Engineer: A tryptophan on a helix, beside a run of strand residues, marks this site on a DUF5678 domain-containing protein. The binder is a nanobody, numbered sequentially along its chain.

The target is: MAELLTRELKTYEDNFESLVGIYEGKFVVIHGDRVLGSFDSQSDAITWGYREIGNVPFLVKQVNKIEAPLSFVSNLLGV

The starting binder is: EVQLVESGGGVVQPGGSLRLSCVASRISDELNYMAWYRQTPGNQRDWLATIFELGVKDYADSVKGRFTVSRDNAKNTVYLQMNSLRPEDTALYYCRDGDSNYWGQGTLVTVSS

Predicted complex (target, then binder):
């Protein structure tokens, strides 16, 4: 799972400064090298992702200035 | 490399409307969302609105309900429709392509009473 979303995690990291400046606390949807949307809740982001992108691997990541050492990556397969 | 050209600024009375345009000569493959900012002298640029590749839109609270972002992919153009303009909307307006380090020259909007 983490290996499947490695590209999307890199996309998040490469864009971190822009994302944290605007979307702190919000949830972004990332597929491949594209940031596709920003949402107020995880459930809205997940629902949108399955509706608009489909049942493919995509990352829903909450934008935070400080990542805890025990950060989580959402698992969105299995819906 | 991407080049961004903003246009459509001008002088307008309070309550008026303007539509800004941002034409991109090339869009980055890493990120494909476009955002509008504005800046007054002596201050940092303020984010206003973002439109994402698949049409998701997001707005700062200060402009929500008055400003609308849209895009025309055939023209590589993003628009900012500004309605119900107020003197505090006077600023230099910029567009930005994702997390690129590139900013356009800006287009000046003056709302004078």
């Amino acid at each position: 799972m983490a290996e499947l979303l490695t590209r999307e995690l890199k996309t998040y990291e490469d864009n971190f400064e822009s994302l944290v400046g605007i979307y702190e606390g919000k949830f972004v949807v990332i597929h491949g090298d594209r940031v596709l949307g920003s949402f107020d809740s995880q459930s809205d982001a997940i629902t949108w992702g399955y509706r608009e992108i489909g049942n493919v691997p995509f990352l829903v990541k909450q934008v935070n200035k400080i990542e805890a050492p025990l950060s989580f990556v959402s698992n969105l397969l299995g819906v | 490399e991407v080049q961004l050209v903003e246009s459509g600024g001008g002088v307008v009375q309070p309550g008026g409307s303007l539509r800004l345009s941002c034409v991109a000569s090339r869009i980055s493959d890493e990120l494909n969302y476009m955002a509008w900012y504005r800046q007054t002298p002596g201050n940092q640029r303020d984010w206003l609105a973002t439109i994402f590749e698949l049409g998701v839109k997001d707005y700062a609270d200060s402009v929500k309900g008055r400003f609308t972002v849209s895009r025309d992919n055939a023209k590589n153009t993003v628009y900012l429709q500004m309605n119900s303009l107020r003197p505090e909307d006077t600023a230099l307006y910029y567009c930005r392509d994702g997390d690129s380090n590139y900013w356009g020259q800006g287009t000046l909007v003056t709302v004078s009473s």

Analyst: Every structure and outcome here is computed, so even a believable effect on binding remains unmeasured. At the start, the binder's CDR2 lies along the target's strand from Val35 to Phe39 and reaches its Trp48 and Tyr23, while CDR1 meets target Arg34, Val35 and Ser18.

Engineer: Is Y33V+V56L+G98A predicted to bind more or less avidly than the start?

Analyst: Less avidly. Binder Tyr33 in CDR1 hydrogen-bonds to target Ser18 and rests on Val35, which a short valine may be unable to match. Binder Val56 sits in CDR2 and Gly98 in CDR3. The variant has no reliable placement, so its contacts cannot single out a cause. The start remains the working design.

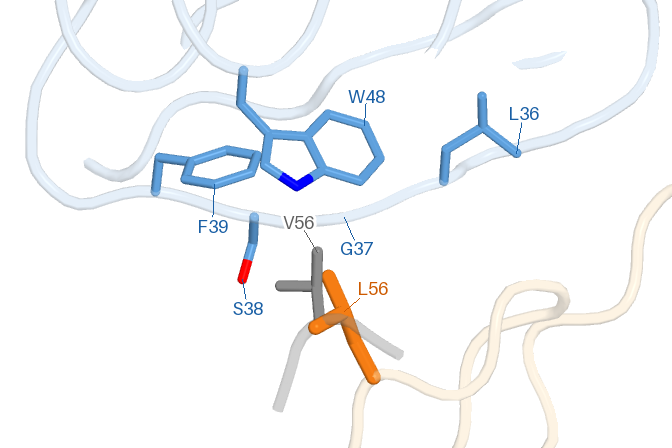
V56L is shown by target Leu36 to Phe39 and Trp48, with the old side chain gray, the new one orange and the target blue. In every panel, a dashed line is a polar contact in that particular model; the text counts only contacts that most of the models share.

Engineer: Does S28T+E30R+D99K push the predicted affinity up or down?

Analyst: Up, and this becomes the working design. In CDR1, Glu30 only grazes the target, whereas Arg30 lies against target Arg34 and makes a backbone hydrogen bond with it, despite their like charges. Binder Lys99 brushes target Asp14 and Asn15, and Thr28 makes no lasting contact. Binder Asp58 trades a salt bridge to target Lys26 for a hydrogen bond to Tyr23. Swapping acids for bases may suit the target's nearby aspartates, though no replacement is isolated.

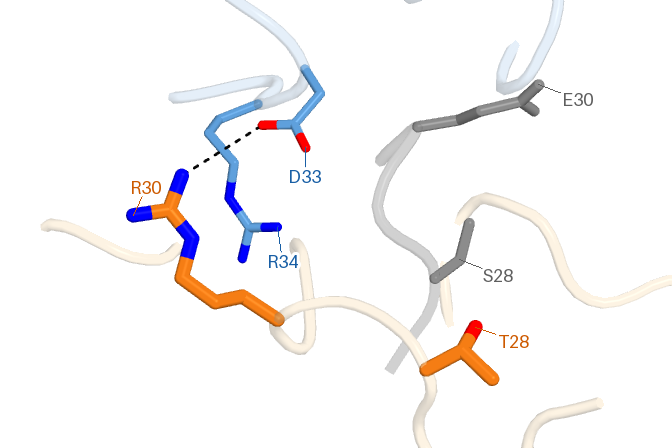
E30R and S28T are shown with target Asp33 and Arg34, the old binder laid onto the new pose.

Engineer: How would you tag the prediction for L31F+D97N: better, worse or tie?

Analyst: Worse. Binder Leu31 makes a backbone hydrogen bond to target Arg34 that Phe31 lacks, and neighbouring Asn32 loses its bond to the backbone of target Asp33. Position 97 stays out of steady contact either way. The bulkier ring may disturb CDR1, and the pair is dropped.

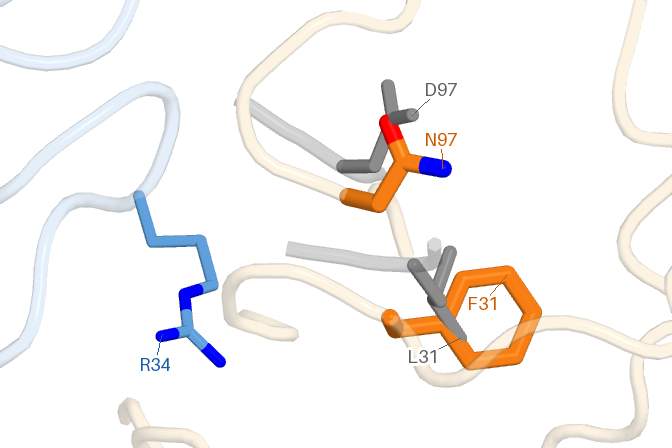
L31F and D97N are shown with target Arg34.

Engineer: Should the binder bind better or worse after G98L+S100T?

Analyst: Far better, by prediction, and both carry forward. Gly98 only skims the target's helix, while Leu98 settles against its Ser18 and Ile22 and makes a backbone hydrogen bond to Ser18. Binder Tyr33 gains a bond to target Asn15, although binder Asn32 loses its hold on the target. Thr100 has no steady partner, so leucine covering a greasy patch is the likelier explanation.

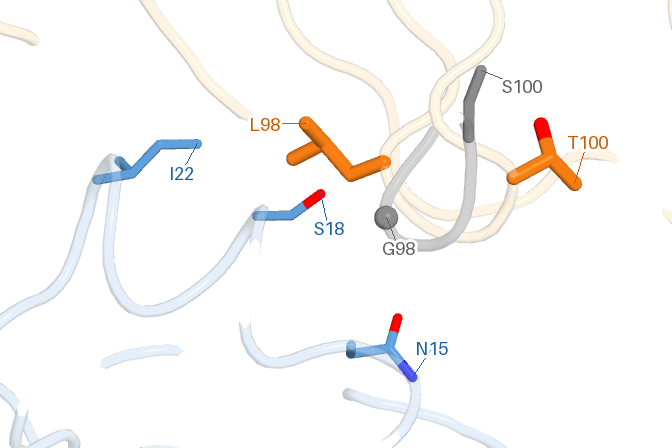
G98L and S100T are shown with target Asn15, Ser18 and Ile22.

Engineer: Is Y33H+D58I expected to bind more or less avidly than the working design?

Analyst: Much less avidly, so it is set aside. His33 keeps contact with target Val35 but loses the tyrosine's bond to Asn15. Ile58 in CDR2 still touches target Tyr23 but cannot hydrogen-bond as the aspartate does. Either missing bond could matter.

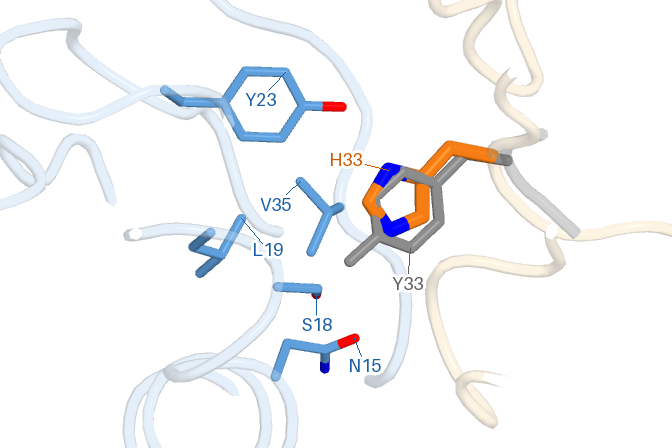
Y33H is shown with target Asn15, Ser18, Leu19, Tyr23 and Val35.

Engineer: Which way does R30W+E53L move the computed affinity?

Analyst: Down, and neither stays. Binder Arg30 by now forms a salt bridge with target Asp33, and Glu53 in CDR2 forms one with target Arg34. Trp30 hardly reaches Arg34, while Leu53 lies against Arg34 and Leu36 with no charge to offer. Greasy contact seems a poor substitute for those pairings.

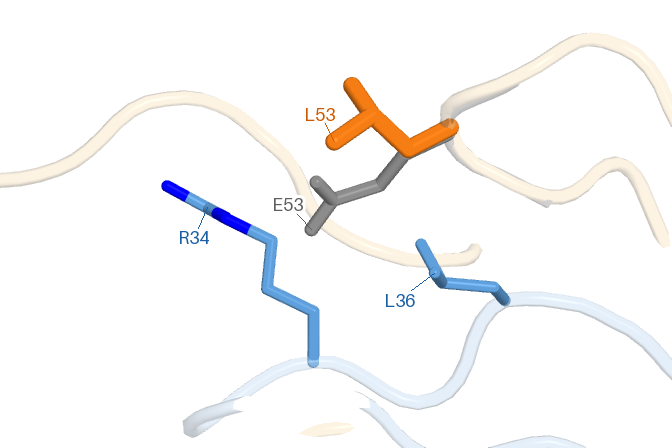
E53L is shown with target Arg34 and Leu36.

Engineer: Is V56M+R96H predicted to be better, worse or a tie?

Analyst: A tie, so the working design stands. Val56 touches target Gly37, Phe39 and Trp48, and Met56 exchanges Trp48 for Ser38, perhaps an even trade. Binder position 96 only brushes target Ser18 with either side chain.

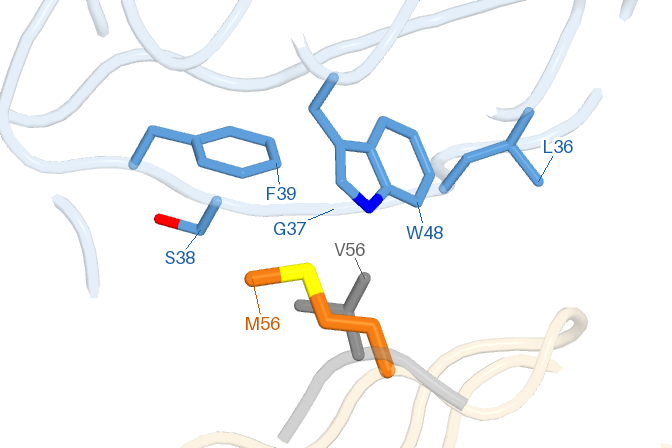
V56M is shown with target Leu36 to Phe39 and Trp48.

Engineer: Would binding be better or worse with Y33L+V56I+L98P?

Analyst: Far worse in the prediction, with no trustworthy pose, so nothing is kept. Leu33 lacks the hydroxyl for bonding to target Asn15, and proline may distort the CDR3 backbone where Leu98 meets target Ser18. Ile56 is a milder change, but its share is unknown.

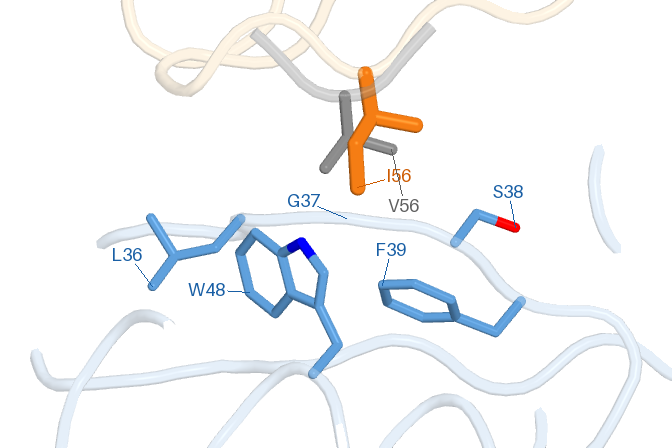
V56I is shown with target Leu36 to Phe39 and Trp48.

Engineer: Should Y33L+F52L+D58T bind more or less avidly?

Analyst: Much less avidly, as modelled, and it is discarded. Binder Phe52 in CDR2 spreads across target Tyr23 and Val35 through Ser38, a surface leucine probably covers less well. The binder's bonding groups at 33 and 58 change too. With the placement uncertain, these remain possible causes only.

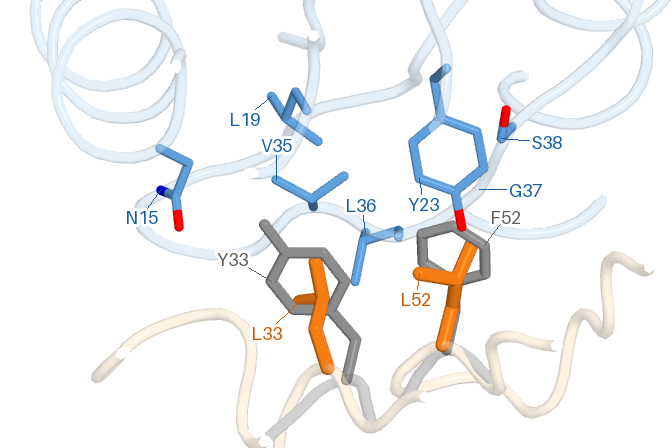
F52L and Y33L are shown with target Asn15, Leu19, Tyr23 and Val35 to Ser38.

Engineer: Does V56M+D58I raise or lower the predicted affinity?

Analyst: It lowers it sharply, and the working design stays. Met56 makes the same contacts as in the step that tied, which points toward D58I. Ile58 gives up the hydrogen bond to target Tyr23 and scarcely touches the ring. The tyrosine's hydroxyl appears to want a polar partner there.

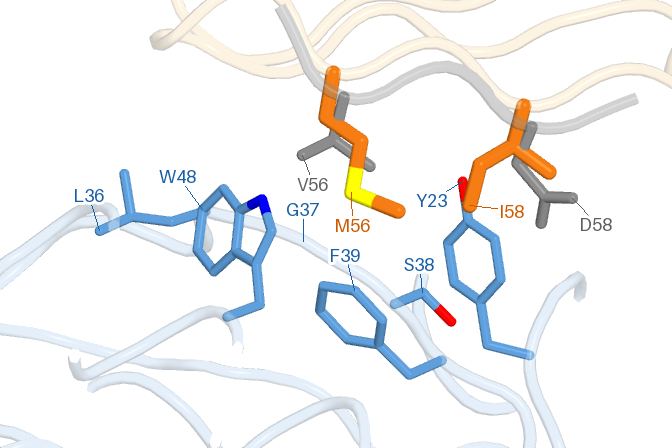
V56M and D58I are shown with target Tyr23, Leu36 to Phe39 and Trp48.

Engineer: Which tag fits the prediction for T28I+N101G: better, worse or tie?

Analyst: Tie, and neither is adopted. Binder position 28 has no steady contact before or after. Gly101 in CDR3 loses the asparagine's hydrogen bond to target Ser18, while binder Lys99 gains one to the backbone of target Asp33. The lost bond may be dispensable or offset.

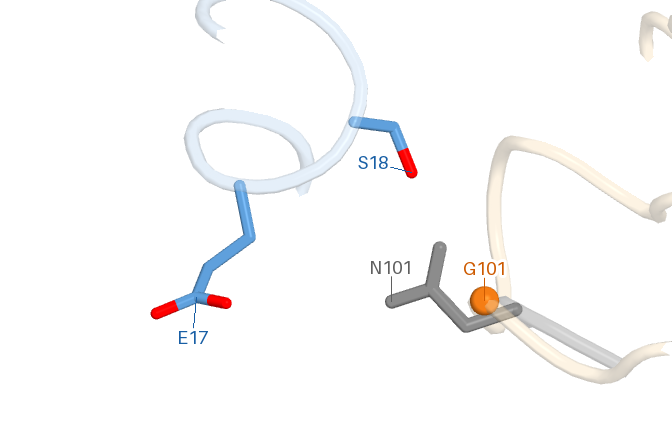
N101G is shown with target Glu17 and Ser18.

Engineer: Is binding expected to be better or worse after Y33P+T50N+K99R?

Analyst: Far worse, and the variant, which finds no dependable pose, is dropped. Pro33 removes the ring and hydroxyl that meet target Val35 and Asn15. Asn50 alters a CDR2 hydrogen-bond partner of target Tyr23. Arg99 retains the charge that Lys99 pairs with target Asp33, so I suspect it least.

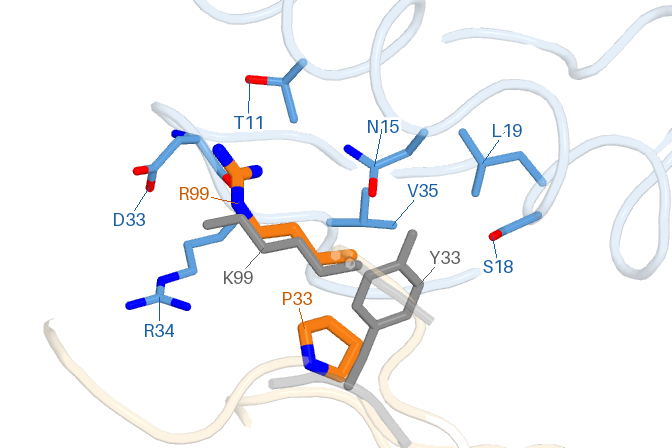
Y33P and K99R are shown with target Thr11, Asn15, Ser18, Leu19 and Asp33 to Val35.

Engineer: Is T50A+E53F modelled as binding more or less avidly?

Analyst: Far less avidly, so it goes no further. Ala50 lacks the threonine hydroxyl that bonds to target Tyr23, and Phe53 lacks the charge that pairs with target Arg34. No convincing complex emerges to show which matters more.

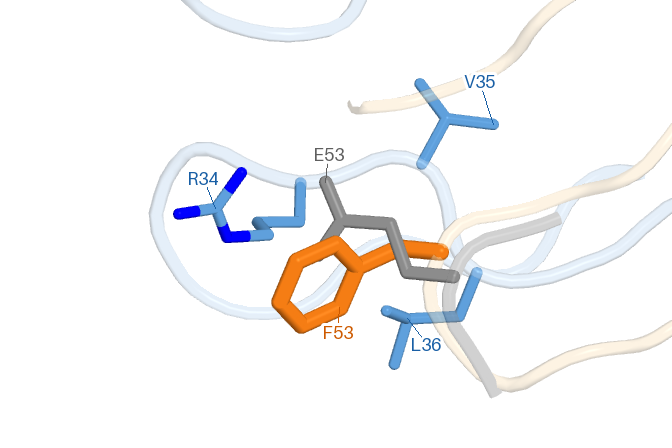
E53F is shown with target Arg34, Val35 and Leu36.

Engineer: Does the computed affinity go up or down with F52W+V56L?

Analyst: Up, making this the working design. Trp52 meets the same target residues as Phe52, Tyr23 and Val35 through Ser38, perhaps covering them more fully. Leu56 lets go of target Gly37 but keeps Phe39 and Trp48, natural partners for a greasy side chain. Binder Lys99 also gains a bond to the backbone of target Asp33. The two replacements share the credit.

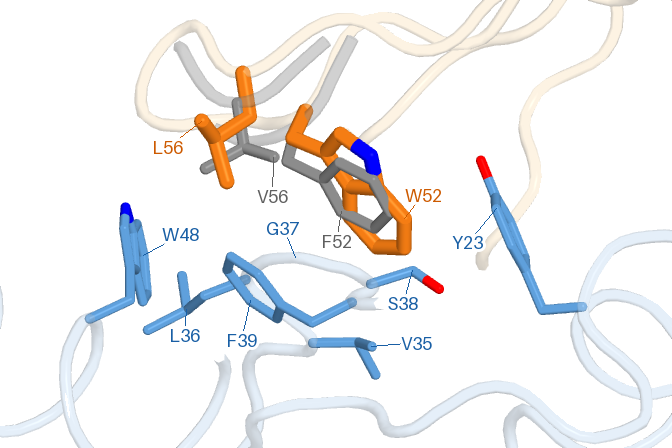
F52W and V56L are shown with target Tyr23, Val35 to Phe39 and Trp48.

Engineer: Do you tag Y33F+T50D as a predicted better, worse or tie?

Analyst: Worse by a wide margin, so both are left behind. Phe33 loses the bond to target Asn15 and shifts toward Leu19 and Tyr23. Asp50 still bonds to target Tyr23, but binder Asp58 no longer does, and binder Arg30 loses its salt bridge to target Asp33. Two acids may compete for the same hydroxyl.

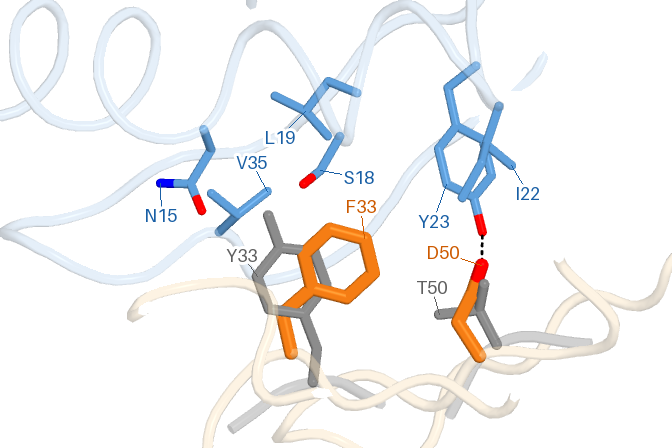
Y33F and T50D are shown with target Asn15, Ser18, Leu19, Ile22, Tyr23 and Val35.

Engineer: Should Y33F+E53D+L98G leave binding better or worse?

Analyst: Worse, the prediction says, and the working design holds. Phe33 nestles among target Asn15, Ser18, Leu19 and Val35 without a hydrogen bond. Asp53 preserves the salt bridge to target Arg34. Gly98 keeps the backbone bond to target Ser18 but uncovers Ile22, and binder Lys99 parts from target Asp33. Any of those losses could contribute.

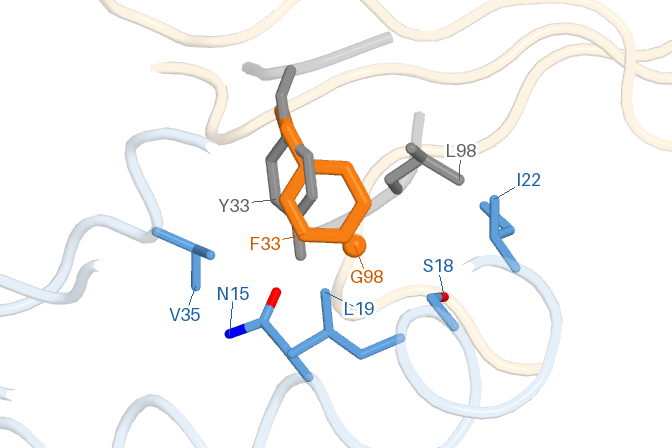
Y33F and L98G are shown with target Asn15, Ser18, Leu19, Ile22 and Val35.

Engineer: Is E53D+D58P+L98T predicted to bind more or less avidly?

Analyst: Much less avidly, with no credible pose, and it is not kept. Pro58 cannot make the aspartate's bond to target Tyr23, and Thr98 offers less greasy surface to target Ile22. Asp53 can reach target Arg34, as the previous step shows, so it seems the lesser suspect.

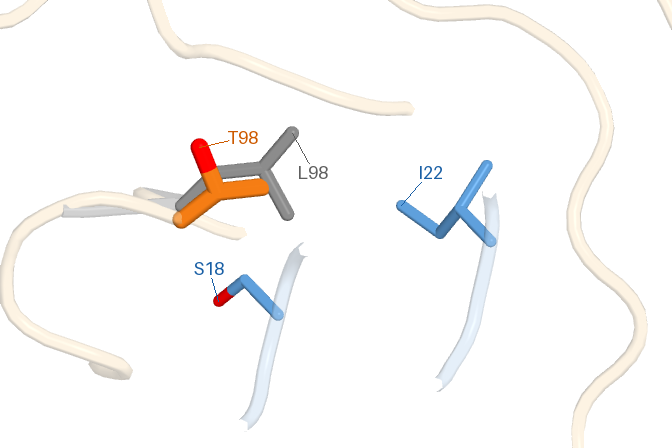
L98T is shown with target Ser18 and Ile22, the variant laid onto the earlier design's pose.

Engineer: Which design is best overall?

Analyst: The one carrying S28T+E30R+F52W+V56L+G98L+D99K+S100T. It is predicted to bind far better than the start, with a confidently modelled interface.

Its sequence is: EVQLVESGGGVVQPGGSLRLSCVASRITDRLNYMAWYRQTPGNQRDWLATIWELGLKDYADSVKGRFTVSRDNAKNTVYLQMNSLRPEDTALYYCRDLKTNYWGQGTLVTVSS

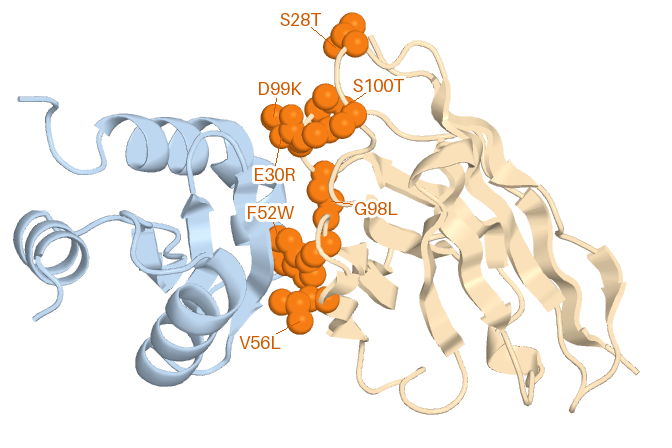
The whole final complex is shown with the target pale blue, the binder pale orange and the side chains that differ from the start as orange spheres.

Engineer: What does this target want from a binder?

Analyst: The predictions favor a large aromatic at binder position 52 across the target's strand, leucines at 54 and 56 against target Trp48, and Leu98 beside framework Trp47 over target Ile22. Around these, they favor binder Tyr33 bonding to target Asn15, binder Thr50 and Asp58 bonding to target Tyr23, an acid at 53 for target Arg34, and bases at 30 and 99 for target Asp33.

They disfavor greasy residues in place of those polar partners, a second acid at 50, and prolines at 33, 58 or 98. Every variant lacking Tyr33 or Asp58 fares worse, though each carries other replacements too, so these preferences remain inferences.